Mutants of a minibinder against a bacterial metallophosphoesterase

Target metallophosphoesterase: MSIFFIADTHFGDERILRYENRPFLSVDKMNSEIIKKWNERVKDDDSVYLLGDVGDEAFLKDLSGKKFLVKGNHDTKSNEHYRCAGFLEVYDLPVIFQNFWLLSHEPLYVCQNMPYANIFGHVHANPIYKDFSEQSFCVSVERINYTPFSFDEIKRVIAEEKSK

Starting minibinder: RRIRYAYAYDKKGNRVGFLALDDDSDPIKDEDGKYRFLVLVTDEKGNRKELFQVIDAEDFDDLEIYE

Co-folded model of the target and the binder:
Amino acid sequence: MSIFFIADTHFGDERILRYENRPFLSVDKMNSEIIKKWNERVKDDDSVYLLGDVGDEAFLKDLSGKKFLVKGNHDTKSNEHYRCAGFLEVYDLPVIFQNFWLLSHEPLYVCQNMPYANIFGHVHANPIYKDFSEQSFCVSVERINYTPFSFDEIKRVIAEEKSK
Amino acid sequence: RRIRYAYAYDKKGNRVGFLALDDDSDPIKDEDGKYRFLVLVTDEKGNRKELFQVIDAEDFDDLEIYE
Repeated sequence: MSIFFIADTHFGDERILRYENRPFLSVDKMNSEIIKKWNERVKDDDSVYLLGDVGDEAFLKDLSGKKFLVKGNHDTKSNEHYRCAGFLEVYDLPVIFQNFWLLSHEPLYVCQNMPYANIFGHVHANPIYKDFSEQSFCVSVERINYTPFSFDEIKRVIAEEKSK
Repeated sequence: RRIRYAYAYDKKGNRVGFLALDDDSDPIKDEDGKYRFLVLVTDEKGNRKELFQVIDAEDFDDLEIYE
């Protein structure tokens, strides 16, 4: 069992193609490519935390693994609706994961002297934001090649950055 | 004793947490000059929690505070 993170899939959202210059010829191609990359990496007993802005939740039935939603600003349906669509849990607040990782849609502030790190989405490819720091890691699809990103790799990146 | 919280935003407009204020609406500092900062979270089971952090003056200067 492995754990993965991803954010801002925006399934079915044609406008995101133009806003973020996503490298797909159509929304249908975007959806199918993300599904393909997800299922190539994620197995049925793996867990994926989707850190908001899922888009059309009807696509969840095509995605492998146990799925968890941390709601973003565009995830406006009820928690029950998202659970019925296939999320095992739906959170309307940031999640403290394993007593260390703050999982959120929008970036959170983490003090350098406190034992927390933030995994977040929302900012897409905006160059004002770094991909990661000593205590943060962005998993917006534009930054992670449109596929769920490994928790083990995030932990390694953060540990290496802190050792500098 | 009464502690109030103000919304804290980064310079890009994201709401990143809450800052504790004293009775005069000034940010509360500890004995080391650090500010008390609050993040509202849930645990993996969905139980709501308050996470308290302490930030120094350098981190505070990067925040915008609104009551």

All structures and effects on binding below were predicted by computer, and none was measured in a laboratory.

1. Leu40Ala/Val41Leu/Asp59Met was made in the starting design, the initial reference. In the binder's third strand, Leu40 grazed target Leu93 and Pro94, and Val41 packed on Pro94 and Ile96. Helix residue Asp59 hydrogen-bonded to target Tyr109. Computed binding went down, and the reference was kept. The mutant could not be placed reliably on the target, leaving it unclear which swap was responsible.

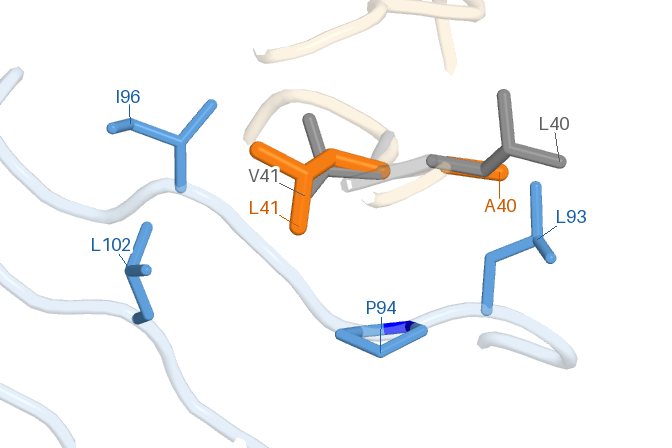
Val41Leu and Leu40Ala near target Leu93, Pro94, Ile96 and Leu102, with old side chains in gray, new ones in orange and target residues in blue. In every panel, a dashed line is a polar contact in that particular model; the discussion ignores those that don't recur across predictions.

2. Asp59Tyr alone replaced the carboxylate that hydrogen-bonded to and lay against target Tyr109. Predicted affinity was essentially unchanged, and the swap was not adopted. Tyr59 still packed on Tyr109, without the hydrogen bond. Binder Asn14 and Arg15 gained bonds to target His122 and Glu106, while Val16 and Ile55 lost some packing, so gains and losses may have cancelled.

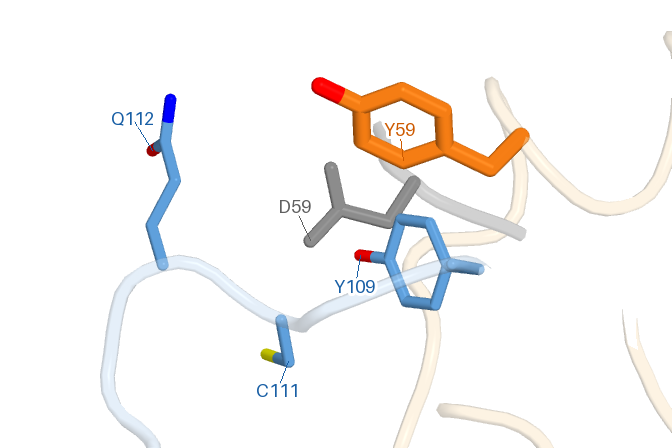
Asp59Tyr with target Tyr109, Cys111 and Gln112.

3. Lys12Met/Ile55Met altered two binder loops. Lys12 had rested on target Ile128 and Tyr129, and Ile55 on Tyr109 and Cys111. The pair was predicted to boost binding greatly and became the reference. Both methionines kept the same partners, while binder Leu51 reached target Leu102, Glu58 hydrogen-bonded to Gln112, and Asp59 packed on Cys111. Flexible, unbranched side chains may have let the surfaces settle closer, though neither swap could be credited alone.

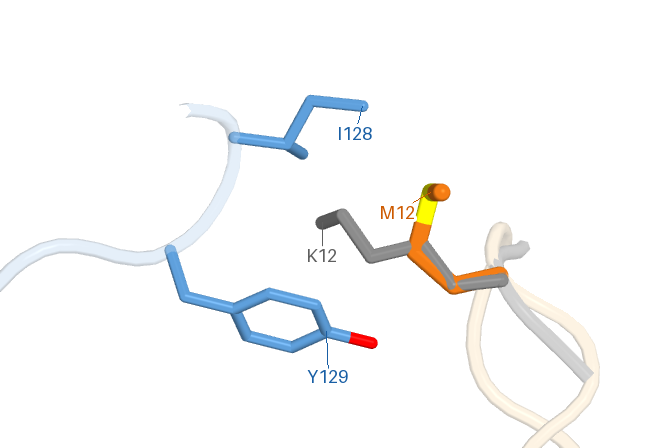
Lys12Met with target Ile128 and Tyr129.

4. Arg15Ala/Arg48Pro removed two binder arginines. Loop residue Arg15 only brushed target Glu106 and Pro107, and Arg48, in the fourth strand, packed on Leu93. Predicted affinity fell sharply, so the reference stood. No dependable complex emerged. Proline lacks a backbone NH and often disrupts strands, which made it the likelier cause.

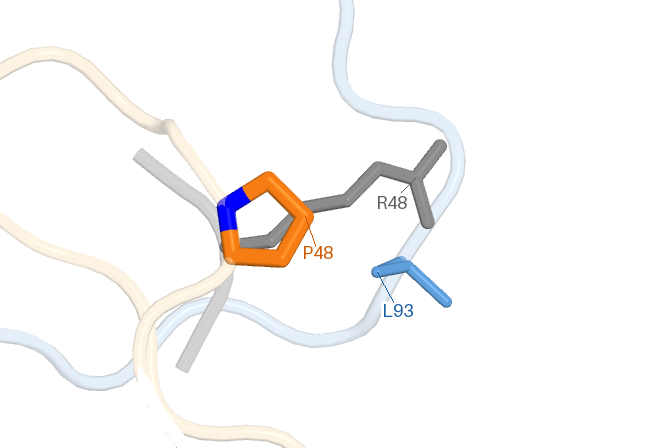
Arg48Pro near target Leu93, with the mutant overlaid on the reference pose.

5. In Met12Asn/Val16Leu/Met55Ile, the outgoing binder residues were Met12, on target Ile128 and Tyr129; second-strand Val16, on Leu108 and Tyr109; and Met55, on Tyr109 and Cys111. These swaps were expected to hurt badly and were dropped. Asn12 and Ile55 hardly reached the target, Leu16 kept only Tyr109, and the Leu51–Leu102 and Glu58–Gln112 contacts vanished. A new salt bridge from binder Arg15 to target Glu106 apparently could not offset so much lost packing.

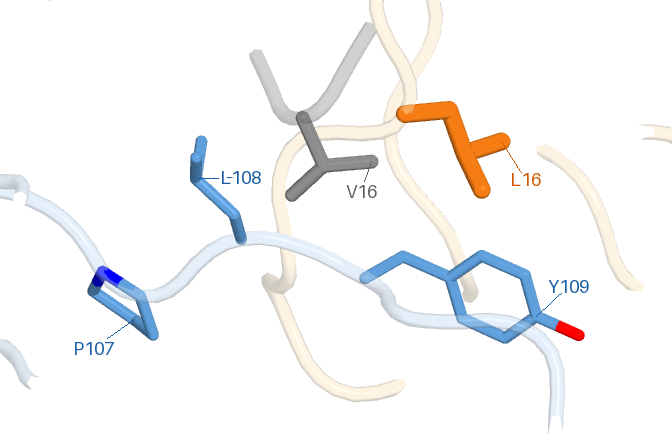
Val16Leu with target Pro107, Leu108 and Tyr109.

6. Leu51Gly removed a side chain in the binder's fourth strand that packed on target Leu102 and Tyr116. This single swap was predicted to impair binding severely and was discarded. The binding mode became uncertain. Glycine probably both vacated a hydrophobic contact and loosened the strand that also carried Gln53.

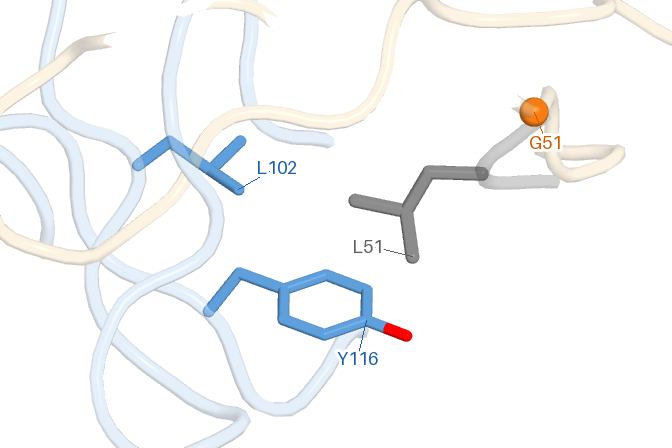
Leu51Gly near target Leu102 and Tyr116, with the mutant overlaid on the reference pose.

7. Asp62Phe/Leu63Gln changed two binder residues that lay against target Tyr109: Asp62 in the helix, which also hydrogen-bonded to it, and Leu63 in the following loop. Computed binding dropped steeply, and the reference was retained. There was no trustworthy pose to inspect. Exchanging the polar and nonpolar roles of these neighbours may have spoiled the fit around the tyrosine's hydroxyl and ring.

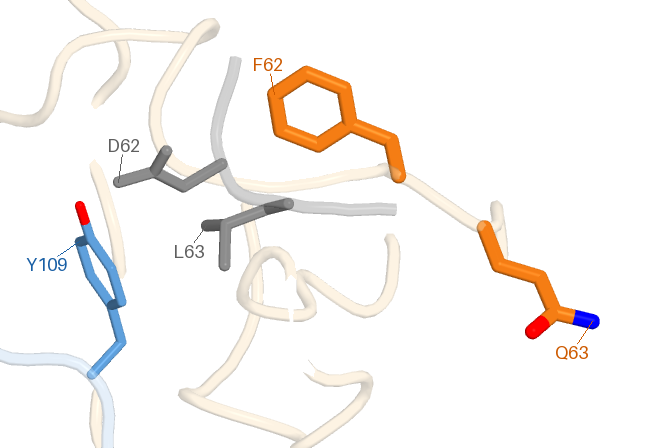
Asp62Phe/Leu63Gln near target Tyr109, with the mutant overlaid on the reference pose.

8. Lys49Ala/Gln53Met lay in the binder's fourth strand. Lys49 skimmed target Ile96, whereas Gln53 hydrogen-bonded to the backbone of Tyr109 and Cys111 and packed on Cys111, Met114 and Tyr116. The mutant was predicted to diminish binding and was set aside. Ala49 made no lasting contact, Met53 kept only Tyr116, and binder Val16, Met55 and Glu58 each lost a contact. Methionine resembles glutamine in size but lacks its amide, so the missing backbone bonds were a plausible cause.

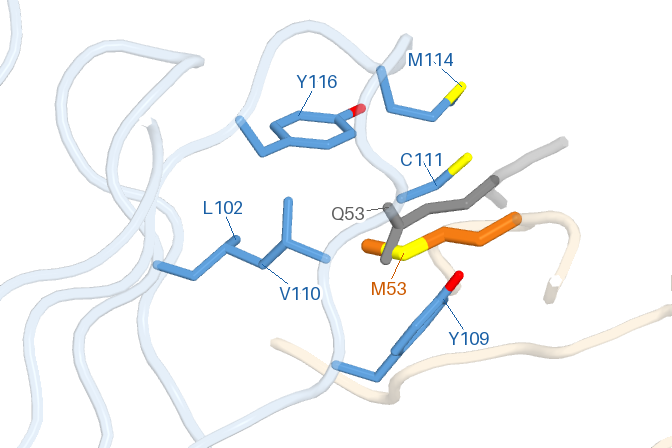
Gln53Met with target Leu102, Tyr109, Val110, Cys111, Met114 and Tyr116.

9. Val54Ala/Asp59Ser shortened two binder side chains. Fourth-strand Val54 packed on target Met114, and Asp59 touched Tyr109 and Cys111, with hydrogen bonds to Tyr109 and the Gln112 backbone. Predicted affinity fell, leaving the reference in place. Ala54 made a backbone bond to target Asn113, and Ser59 held only Tyr109. Binder Glu58 and Asp62 also lost contacts, suggesting that the helix sat less snugly.

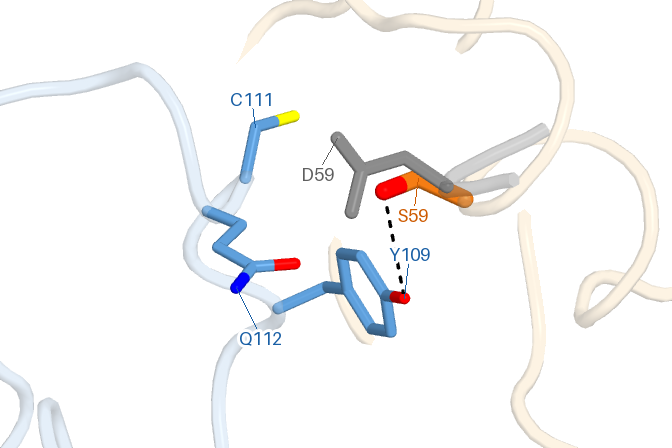
Asp59Ser with target Tyr109, Cys111 and Gln112.

10. Met12Phe/Gln53Arg replaced the binder methionine on target Ile128 and Tyr129 and the glutamine bonded to the backbone of Tyr109 and Cys111. A large fall in computed binding followed, and neither swap was kept. The model found no convincing arrangement. Arginine may have been too long for the glutamine's site, but the rigid ring at position 12 could also have contributed.

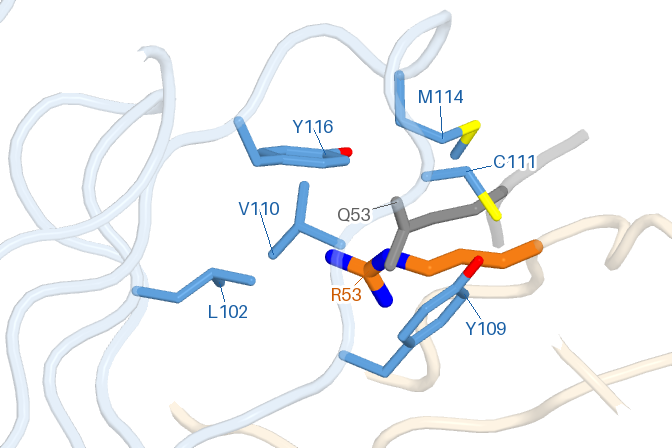
Gln53Arg with target Leu102, Tyr109, Val110, Cys111, Met114 and Tyr116.

11. Thr42Trp/Glu44Trp/Asp62Val touched two parts of the interface. Binder Thr42, in the third strand, paired backbone to backbone with target Pro94 and Ile96 and packed on Tyr91, Leu93 and Val95. Loop residue Glu44 bonded to target Tyr91 and Gln98 and lay on Phe97, while Asp62 bonded to Tyr109. The combination was expected to hurt greatly and went no further. Its placement was unreliable, perhaps because two bulky indoles obstructed the close approach that strand pairing requires.

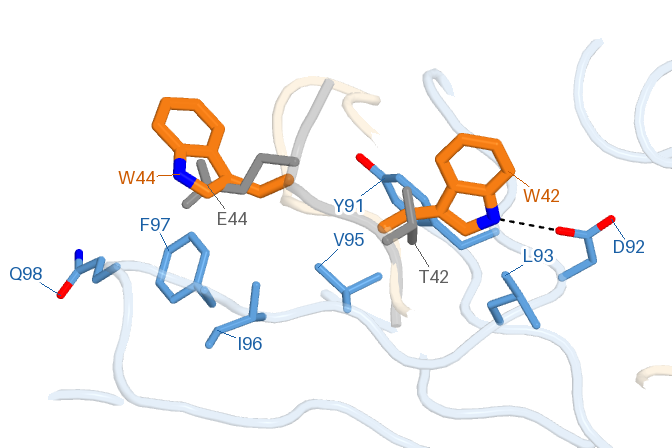
Thr42Trp/Glu44Trp with target Tyr91, Asp92, Leu93, Val95, Ile96, Phe97 and Gln98.

12. Glu44Ile/Asp62Val made two acidic binder residues hydrophobic. Glu44 had contacted target Tyr91, Phe97 and the Gln98 backbone, and Asp62 had bonded to Tyr109. This was predicted to impair binding, and the reference remained. Ile44 preserved the backbone bond to Tyr91 and the packing on Phe97 but lost Gln98. Val62 made no stable contact, and binder Glu58 released target Gln112. The loss probably reflected hydrogen bonds that hydrocarbon side chains cannot make.

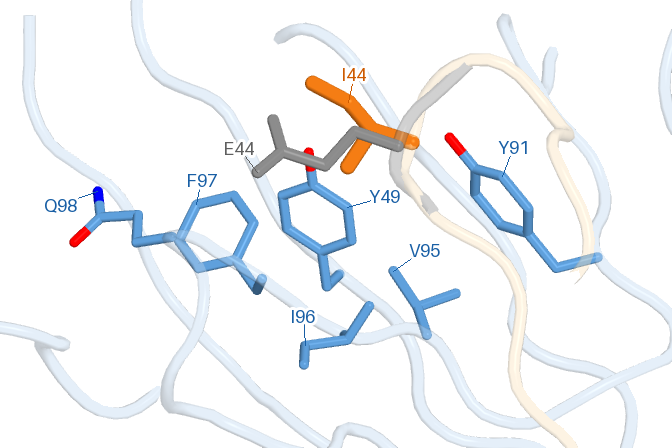
Glu44Ile with target Tyr49, Tyr91, Val95, Ile96, Phe97 and Gln98.

13. Met12Phe/Asp59Tyr put aromatic rings in place of binder Met12, on target Ile128 and Tyr129, and Asp59, on Tyr109, Cys111 and Gln112. Computed binding went down markedly, and the mutant was dropped. Phe12 kept both partners, Tyr59 only packed on Tyr109, and binder Val16, Val39 and Leu51 lost packing on target Leu108 or Leu102. Since Asp59Tyr had been neutral earlier, Phe12 was suspect, although Asp59 now had more contacts to lose.

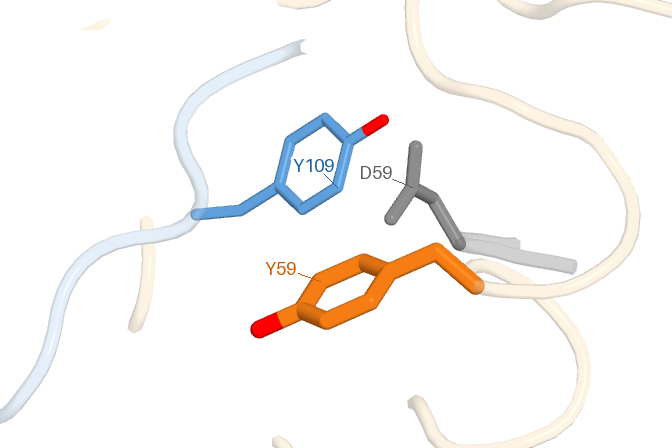
Asp59Tyr near target Tyr109, with the reference binder overlaid on the mutant's pose.

14. Val54Asp introduced a charge where the binder's fourth strand packed on target Met114. Predicted affinity rose, and this mutant became the reference. Asp54 itself only grazed target Cys111 and Met114, but nearby binder Asp56 gained a hydrogen bond to Gln112. The benefit may have been indirect, through a repositioned loop, as the new residue's own contacts did not explain it.

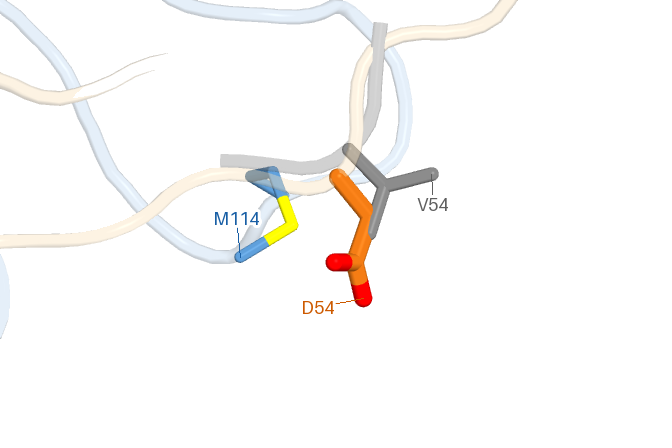
Val54Asp with target Met114.

15. Arg48Tyr/Asp56Tyr removed two binder charges. Arg48 now formed a salt bridge with target Asp92 besides packing on Leu93, and loop residue Asp56 hydrogen-bonded to Gln112 and Asn113. The swaps were predicted to diminish binding heavily and were not carried forward. Tyr48 kept only Leu93, and Tyr56 had no steady partner. The binder shifted, costing Asn14, Val16 and Phe37 contacts as well. Losing the salt bridge may have helped unseat it.

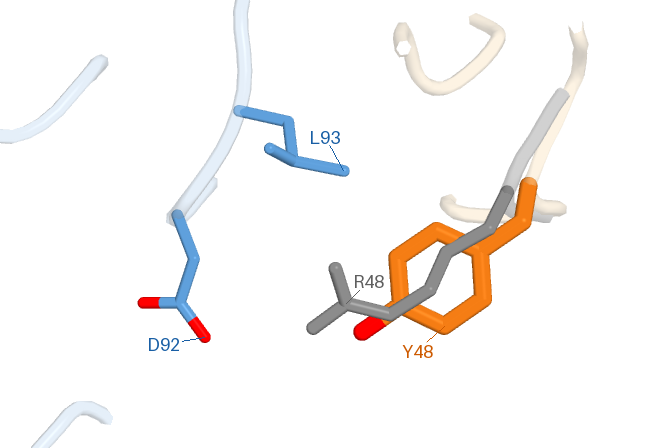
Arg48Tyr with target Asp92 and Leu93.

16. Asp43Met changed a residue in the binder's third strand that made only glancing contact with target Tyr91, Val95 and Ile96. Predicted affinity fell a long way, so Asp43 stayed. The mutant gave no credible pose, which such light contacts did not explain. The aspartate may have supported the local shape that presented binder Thr42 and Glu44.

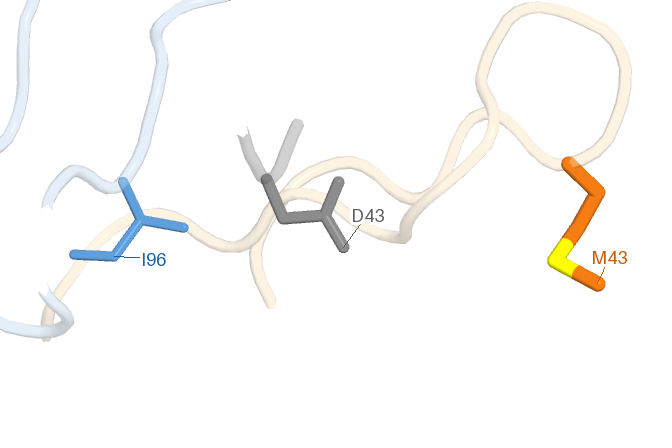
Asp43Met near target Ile96, with the mutant overlaid on the reference pose.

17. Phe52Thr/Asp56Leu replaced binder Phe52, a fourth-strand residue brushing target Met114 and Tyr116, and Asp56, bonded to Gln112 and Asn113. Computed binding hardly moved, and the reference was kept. Both new residues made only faint contact. Binder Asp10, Phe37 and Asp59 gained contacts while Val39, Met55 and Glu58 lost some. The Asp56 hydrogen bonds therefore seemed replaceable.

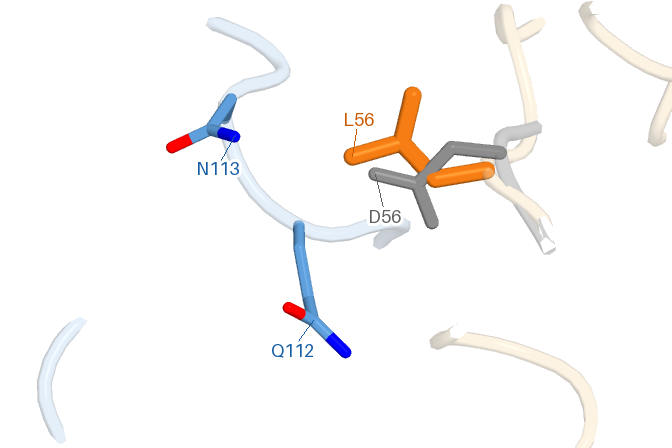
Asp56Leu with target Gln112 and Asn113.

18. Met12Lys/Lys34Gln/Phe37Leu restored the binder's original lysine in place of the methionine on target Ile128 and Tyr129. It also changed loop residue Lys34, which skimmed target Asn113, and third-strand Phe37, which packed on Tyr109. The mutant was predicted to improve binding and became the reference. Lys12 kept both partners, Gln34 had no persistent contact, and Leu37 packed on both Tyr109 and Cys111, although binder Val39, Met55 and Asp56 each lost a contact. The smaller leucine may have fitted better, but its effect was not isolated.

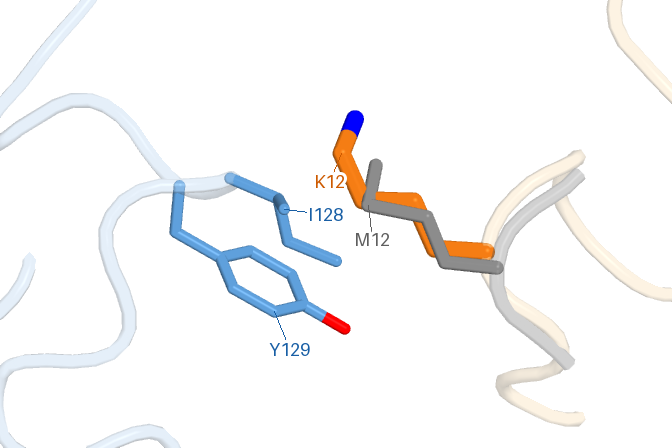
Met12Lys with target Ile128 and Tyr129.

This last mutant was the best overall, with a confidently modelled interface and predicted binding far above that of the starting design. Its net changes were Lys34Gln/Phe37Leu/Val54Asp/Ile55Met.

Final minibinder: RRIRYAYAYDKKGNRVGFLALDDDSDPIKDEDGQYRLLVLVTDEKGNRKELFQDMDAEDFDDLEIYE

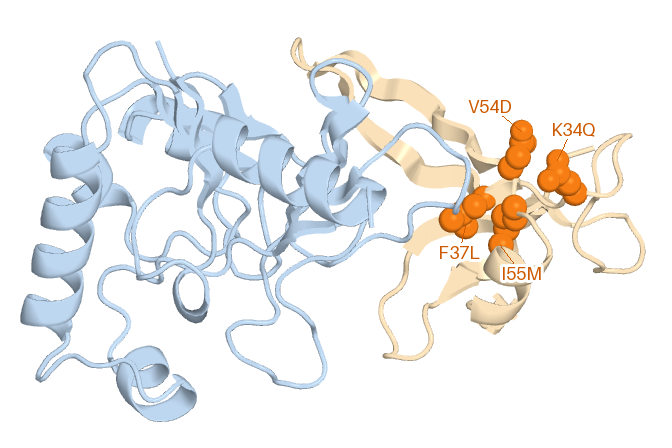
The final complex, with the target in pale blue, the binder in pale orange and side chains that differ from the start as orange spheres.

The predictions favored a binder that surrounded target Tyr109 and Cys111 with both nonpolar packing and hydrogen bonds. Binder Val16, Leu37, Met55 and Leu63 supplied the packing. The amide of Gln53 bonded to the target backbone, Asp59 and Asp62 bonded to Tyr109, and Glu58 reached Gln112. Beside them, hydrophobic Leu51 covered target Leu102 and Tyr116, and aspartate was preferred to valine at binder position 54.

Along target residues 91 to 98, the models favored compact Val41 and Thr42 for close strand pairing, followed by Asp43 and a hydrogen-bonding Glu44, with Arg48 facing target Asp92. Near target Tyr129, binder Asn14 provided a hydrogen bond, and a long, flexible lysine or methionine suited position 12.

The clearest things to avoid, each predicted to be very costly on its own, were glycine at binder position 51 and methionine at 43. Evidence from combined swaps also argued against proline or tyrosine at 48, tryptophans at 42 and 44, asparagine or phenylalanine at 12, and loss of the polar groups of Gln53 and Asp62.